# Mutating a helical minibinder against a Telmatospirillum cAMP-binding protein

The target was a cAMP-binding protein from Telmatospirillum, possibly a single domain of it, and the binder was a 63-residue minibinder.

Target sequence: MSSVDDNRKAFLPERRSFQANTTIFKEGDQADCAYIVEAGEVQIFKMVSGRRILLGDILPWGIFGELGLIDSSPRMATAVSRKDTVCMVISKASIGQMMDGAPQGLNTLIHSLVQVIRTAGQDLAEARYQLTERERH

Starting design: NMEEIIERLEEHIEKAEEALEAMYERQRRGESSPDIRLMIALLESLRNDLKELLREAREIEAQ

Folding the sequences together gives this model.
């Protein structure tokens, strides 16, 4: 019968705490884990041509930092705690296992969503740059 | 152009929502595992990121 010992390894999440206004990771860093917010709030943003593009605010039960683990790329964005925040740490292995076990159609969709998020951030930065160039003339 | 960016974001938000509905139905049918919960968290995060980008795109267009 299932026991505490049988479930212990599968449910021993590492937790990390961040004081308010702490940079958790920066755009371009190597990605070795993702996070789920347990308490607090995290802001995700990207710098493009000197402009901050907000990608989202991550509330409890939200995951962040996963994009680079899915496509094996550096952190796409910078993550900063908005207040005192506690996160569960999700390993690259756990993400990989989940993706390997997913139906191929869902796996393909997830990769497509990640790519769209990456390219839309760049497209928005280009659009803002073009507006700025018009105003200067 | 901004209309193309907005349309692409809207299309992918729809795809993410459809995938989420399918995952929620699997949960309602009694499927429960760490991978299912993690997949739902992941899809919700991606959908929310797309929605934030869409909001930003619409703000740019309104200028």
């Amino acid at each position: 019968m299932s026991s505490v010992d049988d479930n212990r390894k599968a449910f021993l999440p590492e937790r990390r705490s961040f004081q308010a206004n702490t940079t958790i990771f920066k755009e371009g860093d190597q990605a070795d884990c993702a996070y789920i917010v347990e308490a607090g709030e995290v802001q995700i943003f990207k710098m493009v041509s000197g402009r901050r593009i907000l990608l989202g605010d991550i509330l409890p039960w939200g995951i962040f930092g996963e994009l680079g683990l899915i496509d094996s790329s550096p952190r796409m964005a910078t993550a900063v705690s908005r207040k005192d925040t506690v996160c569960m740490v999700i390993s690259k292995a756990s993400i990989g296992q989940m993706m390997d076990g997913a139906p191929q159609g869902l796996n393909t969709l997830i990769h497509s969503l990640v790519q769209v998020i990456r390219t839309a951030g760049q497209d928005l930065a280009e659009a803002r740059y073009q507006l700025t160039e018009r105003e200067r003339h | 152009n901004m209309e193309e960016i907005i349309e692409r974001l809207e299309e992918h938000i729809e795809k993410a929502e459809e995938a989420l509905e399918a995952m929620y139905e699997r949960q309602r049918r009694g499927e429960s595992s760490p991978d299912i919960r993690l997949m739902i968290a992941l899809l919700e995060s991606l959908r929310n990121d797309l929605k934030e980008l869409l909001r930003e795109a619409r703000e740019i267009e309104a200028q």

The binder's two helices lay against a largely hydrophobic surface. The first ran along target residues L109 to L124. The second set L38, M39, L42 and L43 against the target's I70, I95, M98, L106 and I110, then followed the target helix toward R128 with L46, L50, L53, A57 and I60.

Every structure and effect on binding described here was computed, so each is a plausible estimate and none was measured. Each variant was built on the best design so far, called the template, and compared with it. Mutations always refer to the binder.

## 1. R8H/S45I

Binder R8 formed a salt bridge with target D123, while S45 hydrogen-bonded to the target's E66 and I63 backbone. The pair was predicted to destabilize the complex. H8 found no stable partner, and I45 lay against target I63 and E66 without the hydrogen bonds. The lost polar interactions or the added bulk at 45 could have been responsible.

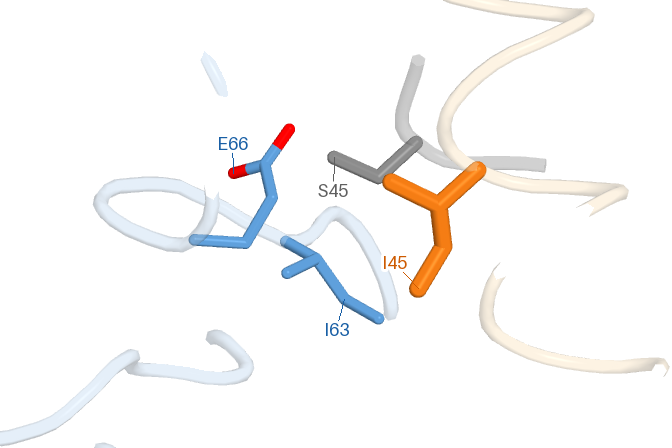
S45I beside target I63 and E66, with the old side chain gray, the new one orange and target residues blue. Throughout, dashed lines are the polar contacts of just the one model drawn; the text counts only contacts that most of the models share.

## 2. L42Y/L43E

Binder L42 sat against target E66, I70 and I110, and L43 against target L106 and I110. Computed binding went down sharply. Y42 gained a hydrogen bond to the target's E66 backbone but left I110, and E43 only grazed its hydrophobic neighbours. A carboxylate in such a greasy patch probably cost a good deal, though the tyrosine may also have fitted poorly.

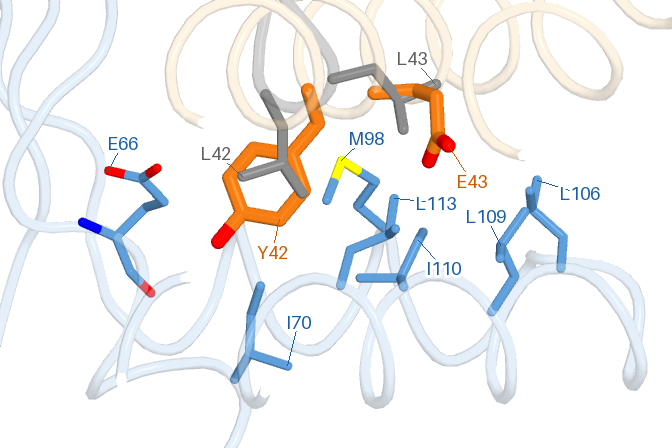
L42Y/L43E with target E66, I70, M98, L106 and I110.

## 3. E52Q

Binder E52 only brushed target L55 and G56. The modelled interface was essentially unchanged. Q52 stayed just as peripheral, near target L55, suggesting that the charge contributed little.

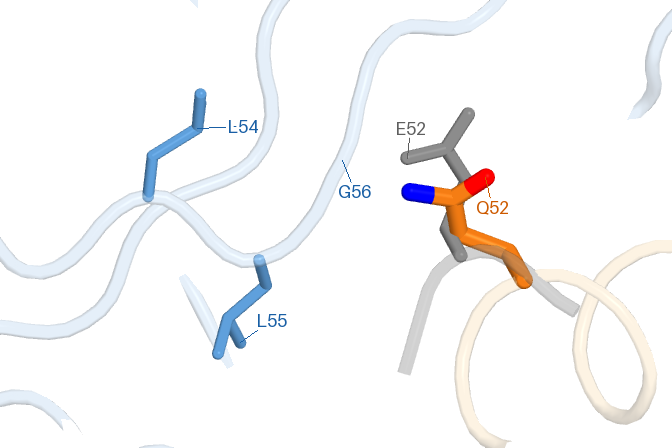
E52Q near target L54, L55 and G56.

## 4. L42W

This variant changed only the leucine lodged among target E66, I70 and I110. It was predicted to impair binding severely. W42 kept those neighbours and also reached target I63, I95, M98 and M99, but binder D35, S45 and L50 lost contacts. The indole seemed too large, touching more of the target while disturbing the fit along the helix.

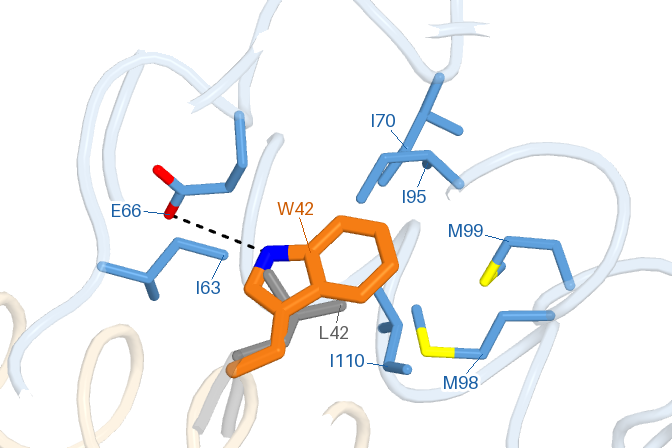
L42W among target I63, E66, I70, I95, M98, M99 and I110.

## 5. L42K/E52S

Here the same enclosed leucine was mutated together with E52, which skimmed target L55 and G56. The modelled interface deteriorated badly. K42 touched only target I63 and formed no salt bridge with target E66, while S52 remained marginal. Since glutamine had been tolerated at 52, the likelier cause was a charged side chain failing to fill the leucine's hydrophobic site.

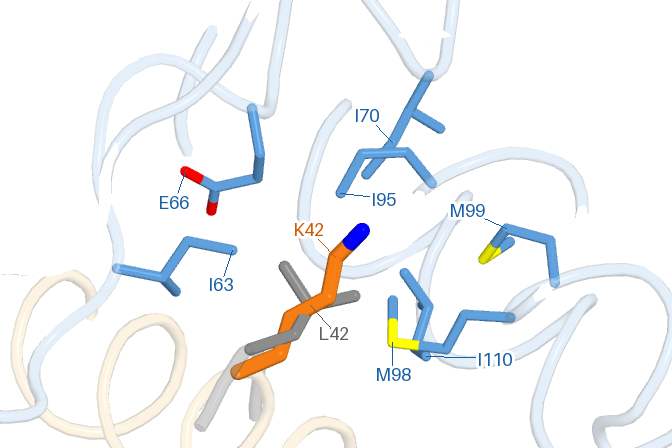
L42K with target I63, E66, I70 and I110.

## 6. A41T/S45G

Binder A41 made only glancing contact with target W61 and I63, and S45 had its hydrogen bonds to target I63 and E66. Together the mutations were predicted to stabilize the complex, and this variant became the template. T41 packed against target I36 and I63, G45 gave up the hydrogen bonds, and binder L38 picked up target S94. Threonine may have filled a gap while glycine let the helix settle, but their contributions were not separated.

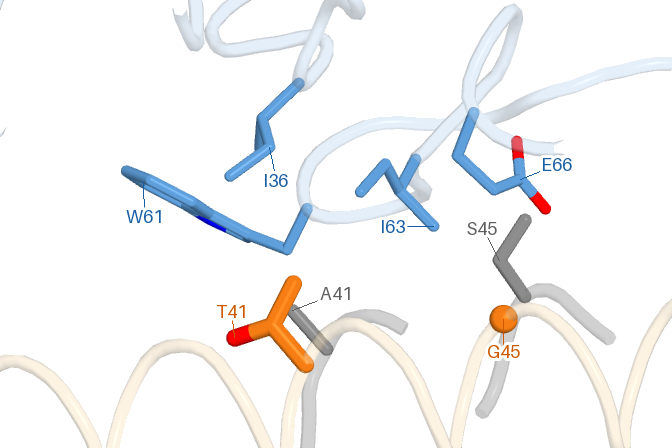
A41T/S45G facing target I36, W61, I63 and E66.

## 7. E52Q

In the new template, binder E52 rested on target G56. Computed binding held level when the amide was tried again. Q52 made the same contact, which evidently needed no charge.

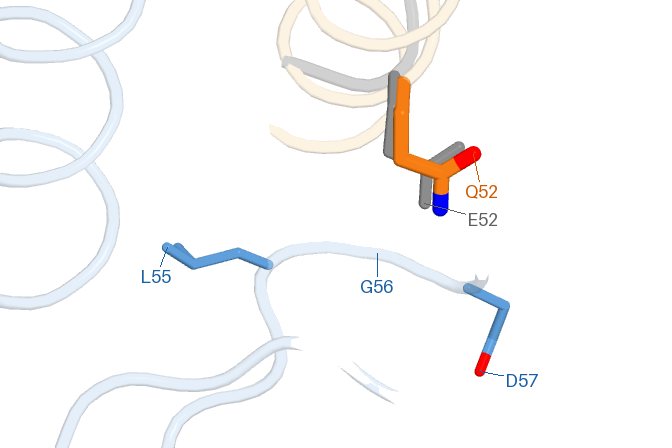
E52Q beside target L55, G56 and D57.

## 8. L50F/I60D

Binder L50 lay on target I117, and I60 on target A127 and R128. The variant was predicted to destabilize the complex greatly, and A41T/S45G remained the template. F50 spread onto target L113 and V116, and D60 formed a salt bridge with target R128 but left A127. Meanwhile, binder H12 lost its hydrogen bond to target S112, and A16 lost target L113. The ring may have crowded the first helix away, or the salt bridge may have been a poor trade for hydrophobic packing.

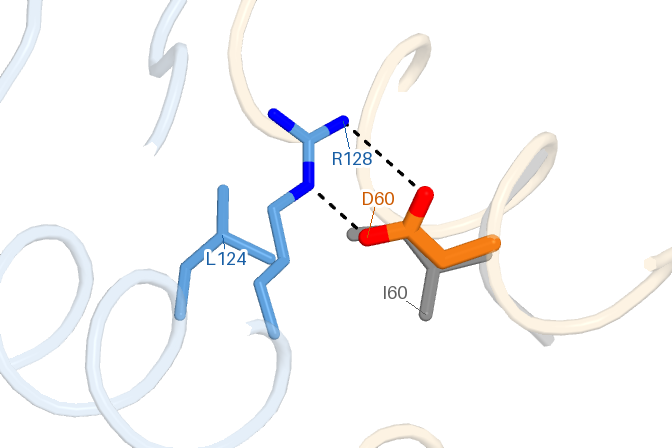
I60D near target L124 and R128, with the old binder superimposed on the new pose.

## 9. E52D/I60M

Binder E52 touched target G56, and I60 covered target A127 and R128. There was no clear change in computed binding. D52 drew back to a light touch, while M60 extended to target L124 and L131 and binder Q63 lost its own contact with L131. Position 60 apparently accepted another hydrophobic side chain without profiting from the extra reach.

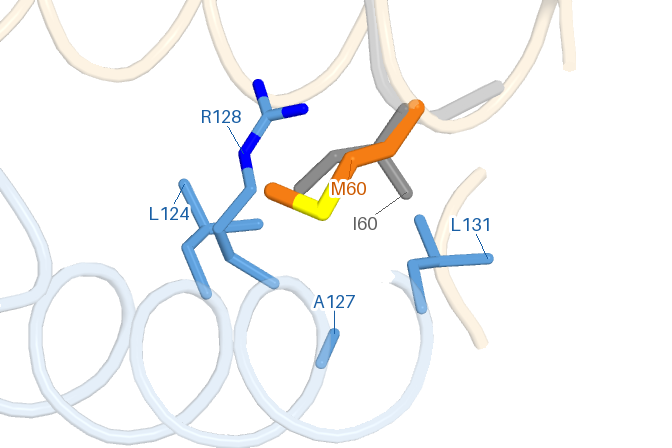
I60M against target L124, A127, R128 and L131.

## 10. E56I

Binder E56 hovered near target L54, L124 and R128, hardly touching them. The modelled interface improved, and E56I was carried forward with A41T/S45G. I56 packed against target L55 and R128, while binder L50 regained target V116 and L53 added target G121. Isoleucine probably extended the hydrophobic face where glutamate had done little, enough to outweigh a new like-charge approach between binder R55 and target R128.

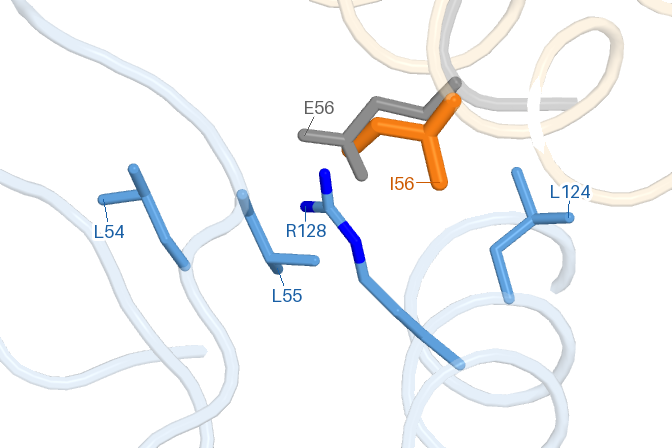
E56I among target L54, L55, L124 and R128.

## 11. K15Y/L53P

Binder K15 leaned on target L109, and L53 nestled among target I117, A120, G121 and L124. Computed binding went down. Y15 kept the lysine's contact, but P53 retained only target L124, which binder I5 and A57 both lost. Proline was the likelier culprit, since it removed a well-packed side chain and tends to distort a helix.

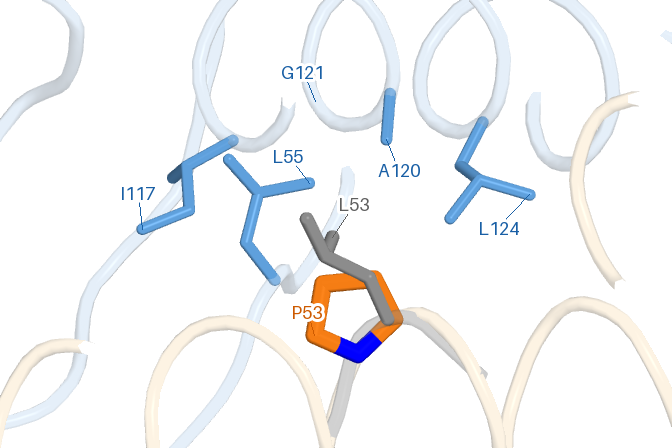
L53P with target L55, I117, A120, G121 and L124.

## 12. I5L/K15L

On the first helix, I5 contacted target L124 and K15 contacted target L109. The mutations were predicted to leave binding much as it was. L5 added target A120, and L15 stayed on target L109. Leucine presumably offered little beyond what the isoleucine and the lysine's aliphatic stem already supplied.

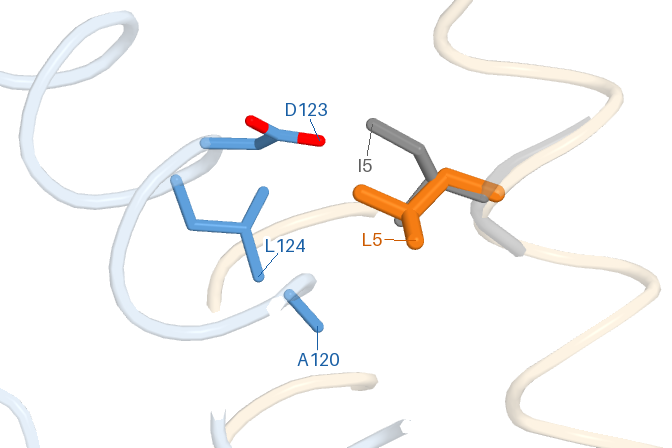
I5L near target A120, D123 and L124.

## 13. D49N

Binder D49 touched target I117 and lay close to the like charge of target E66. The modelled interface neither improved nor deteriorated. N49 kept the I117 contact and removed the charge pairing, so any repulsion had probably been mild.

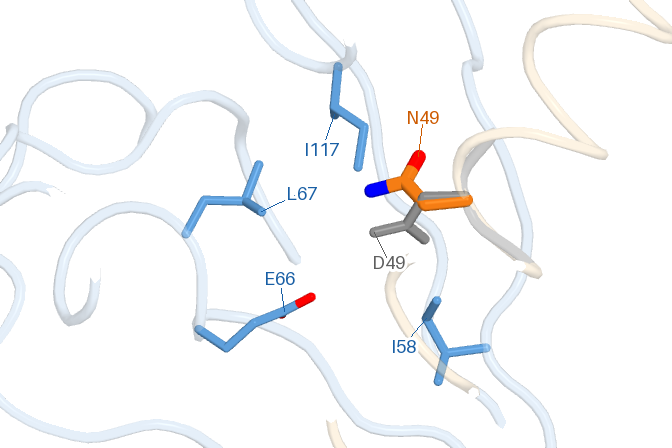
D49N beside target I58, E66, L67 and I117.

## 14. P34D

Binder P34, at the start of the second helix, rested against the target's R8. Computed binding scarcely moved. D34 made no lasting contact, even with that arginine nearby, suggesting that the proline's contact was dispensable.

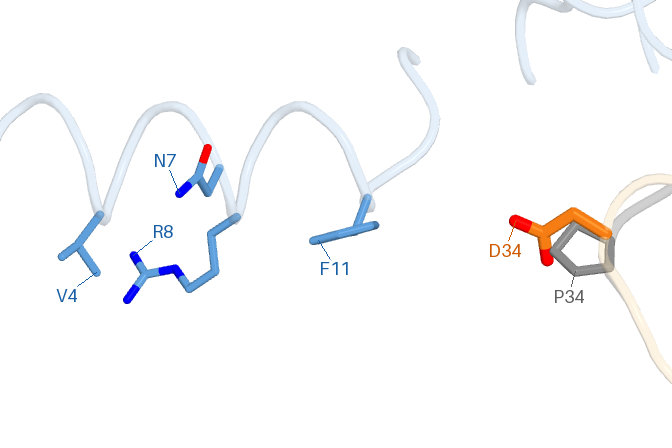
P34D near target V4, N7, R8 and F11.

## 15. L46I/L53V

Binder L46 reached target E66, L113, V114 and I117, while L53 reached target I117, A120, G121 and L124. These substitutions were predicted to impair binding, so A41T/S45G/E56I stayed the template. I46 held only target L113, and V53 just grazed target A120 and L124. Both β-branched residues seemed to lack leucine's shape and reach, though either could have dominated the loss.

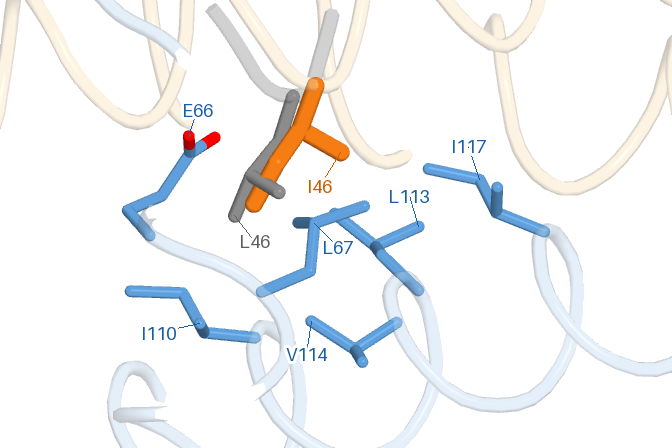
L46I with target E66, L67, I110, L113, V114 and I117.

## 16. R37K

Binder R37 had no persistent partner on the target. The predicted stability of the complex stayed about the same. K37 had none either, as expected for a conservative swap outside the packed interface.

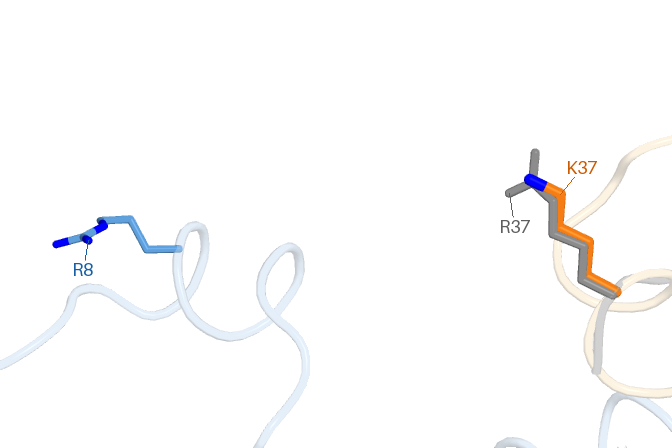
R37K near the target's R8.

## 17. R37K/T41I

The unengaged R37 was now mutated along with T41, which sat on target I36 and I63. Again, the modelled interface was comparable to the template's. K37 reached target N7 and A10, and I41 added target F11, but these contacts brought no clear gain. With R37K neutral alone, isoleucine appeared about as suitable as threonine, implying that the hydroxyl was not essential.

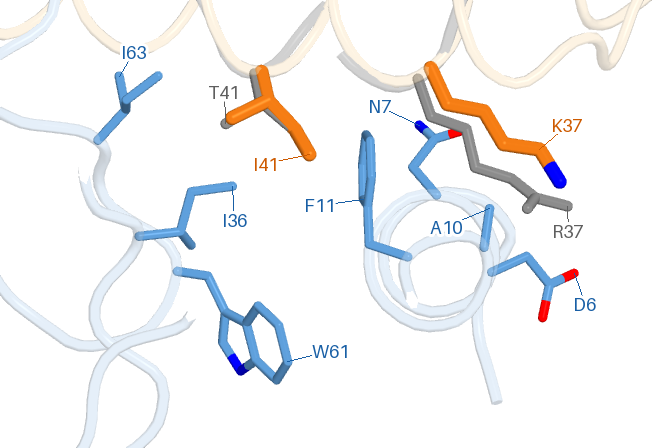
R37K/T41I with target N7, A10, F11, I36 and I63.

## 18. P34A

This mutation replaced the proline lying against the target's R8 with a small side chain. It was predicted to have little effect on binding. A34 lost that contact and binder L38 slipped off target S94, so neither interaction appeared to carry much weight.

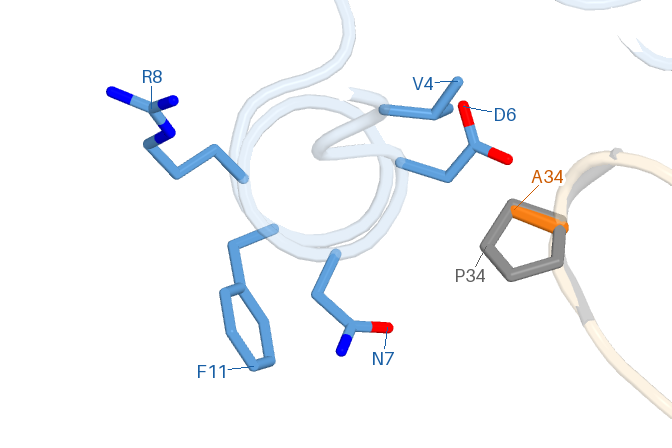
P34A near target V4, N7, R8 and F11.

## 19. H12V

Binder H12 hydrogen-bonded to target S112 and packed against target L113 and V116. Computed binding remained roughly where it was. V12 kept the packing without the hydrogen bond, and binder L50 gained target L113. The hydrogen bond was probably minor, or the new packing made up for it.

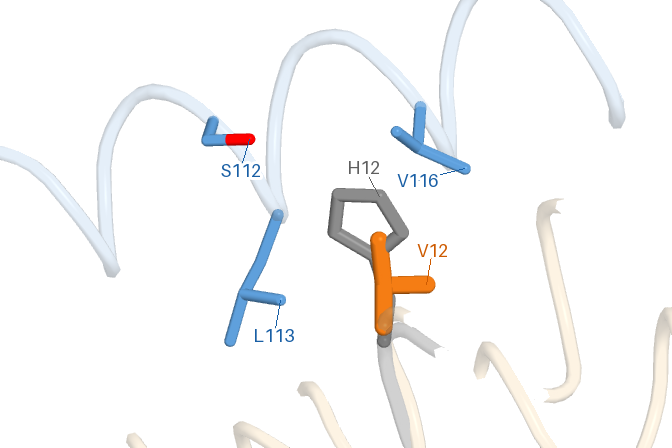
H12V against target S112, L113 and V116.

## The final design

The best design was A41T/S45G/E56I. Its computed binding was far above that of the starting design, and its interface was predicted with confidence.

Final sequence: NMEEIIERLEEHIEKAEEALEAMYERQRRGESSPDIRLMITLLEGLRNDLKELLRIAREIEAQ

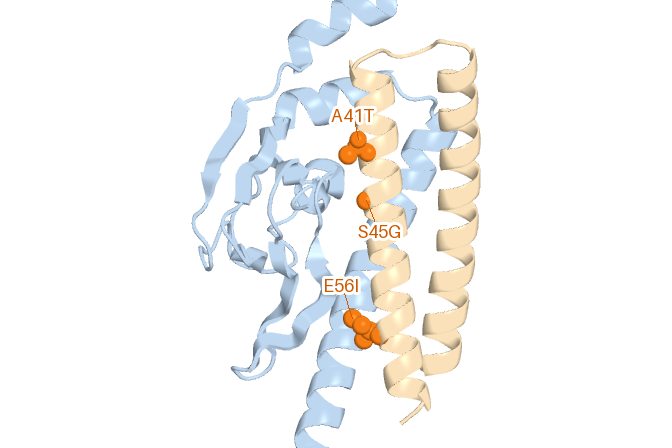
The final complex, with the target pale blue, the binder pale orange and the side chains that differ from the start as orange spheres.

## What this target wants from a binder

The predictions favored a continuous, well-fitted aliphatic face on the binder's second helix. Leucine at 42, against target I70 and I110, had the clearest support: tryptophan alone was very damaging, as were variants containing tyrosine or lysine there. Leucines at 43, 46, 50 and 53, lining the target from L106 to L124, also looked worth keeping, although each was changed only in a pair. L38 and M39 completed this face but went untested.

Beside that core, the models preferred isoleucine at 56, against target L55 and R128, and threonine or isoleucine at 41, against target I36 and I63, paired with glycine at 45. Position 60 suited isoleucine or methionine. Positions 5, 12, 15, 34, 37, 49 and 52 tolerated substitutions with no predicted gain.

The predictions argued against large rings, charges, proline or β-branched replacements at the core leucines. An added contact or salt bridge did not ensure better computed binding, especially when neighbouring residues lost their fit.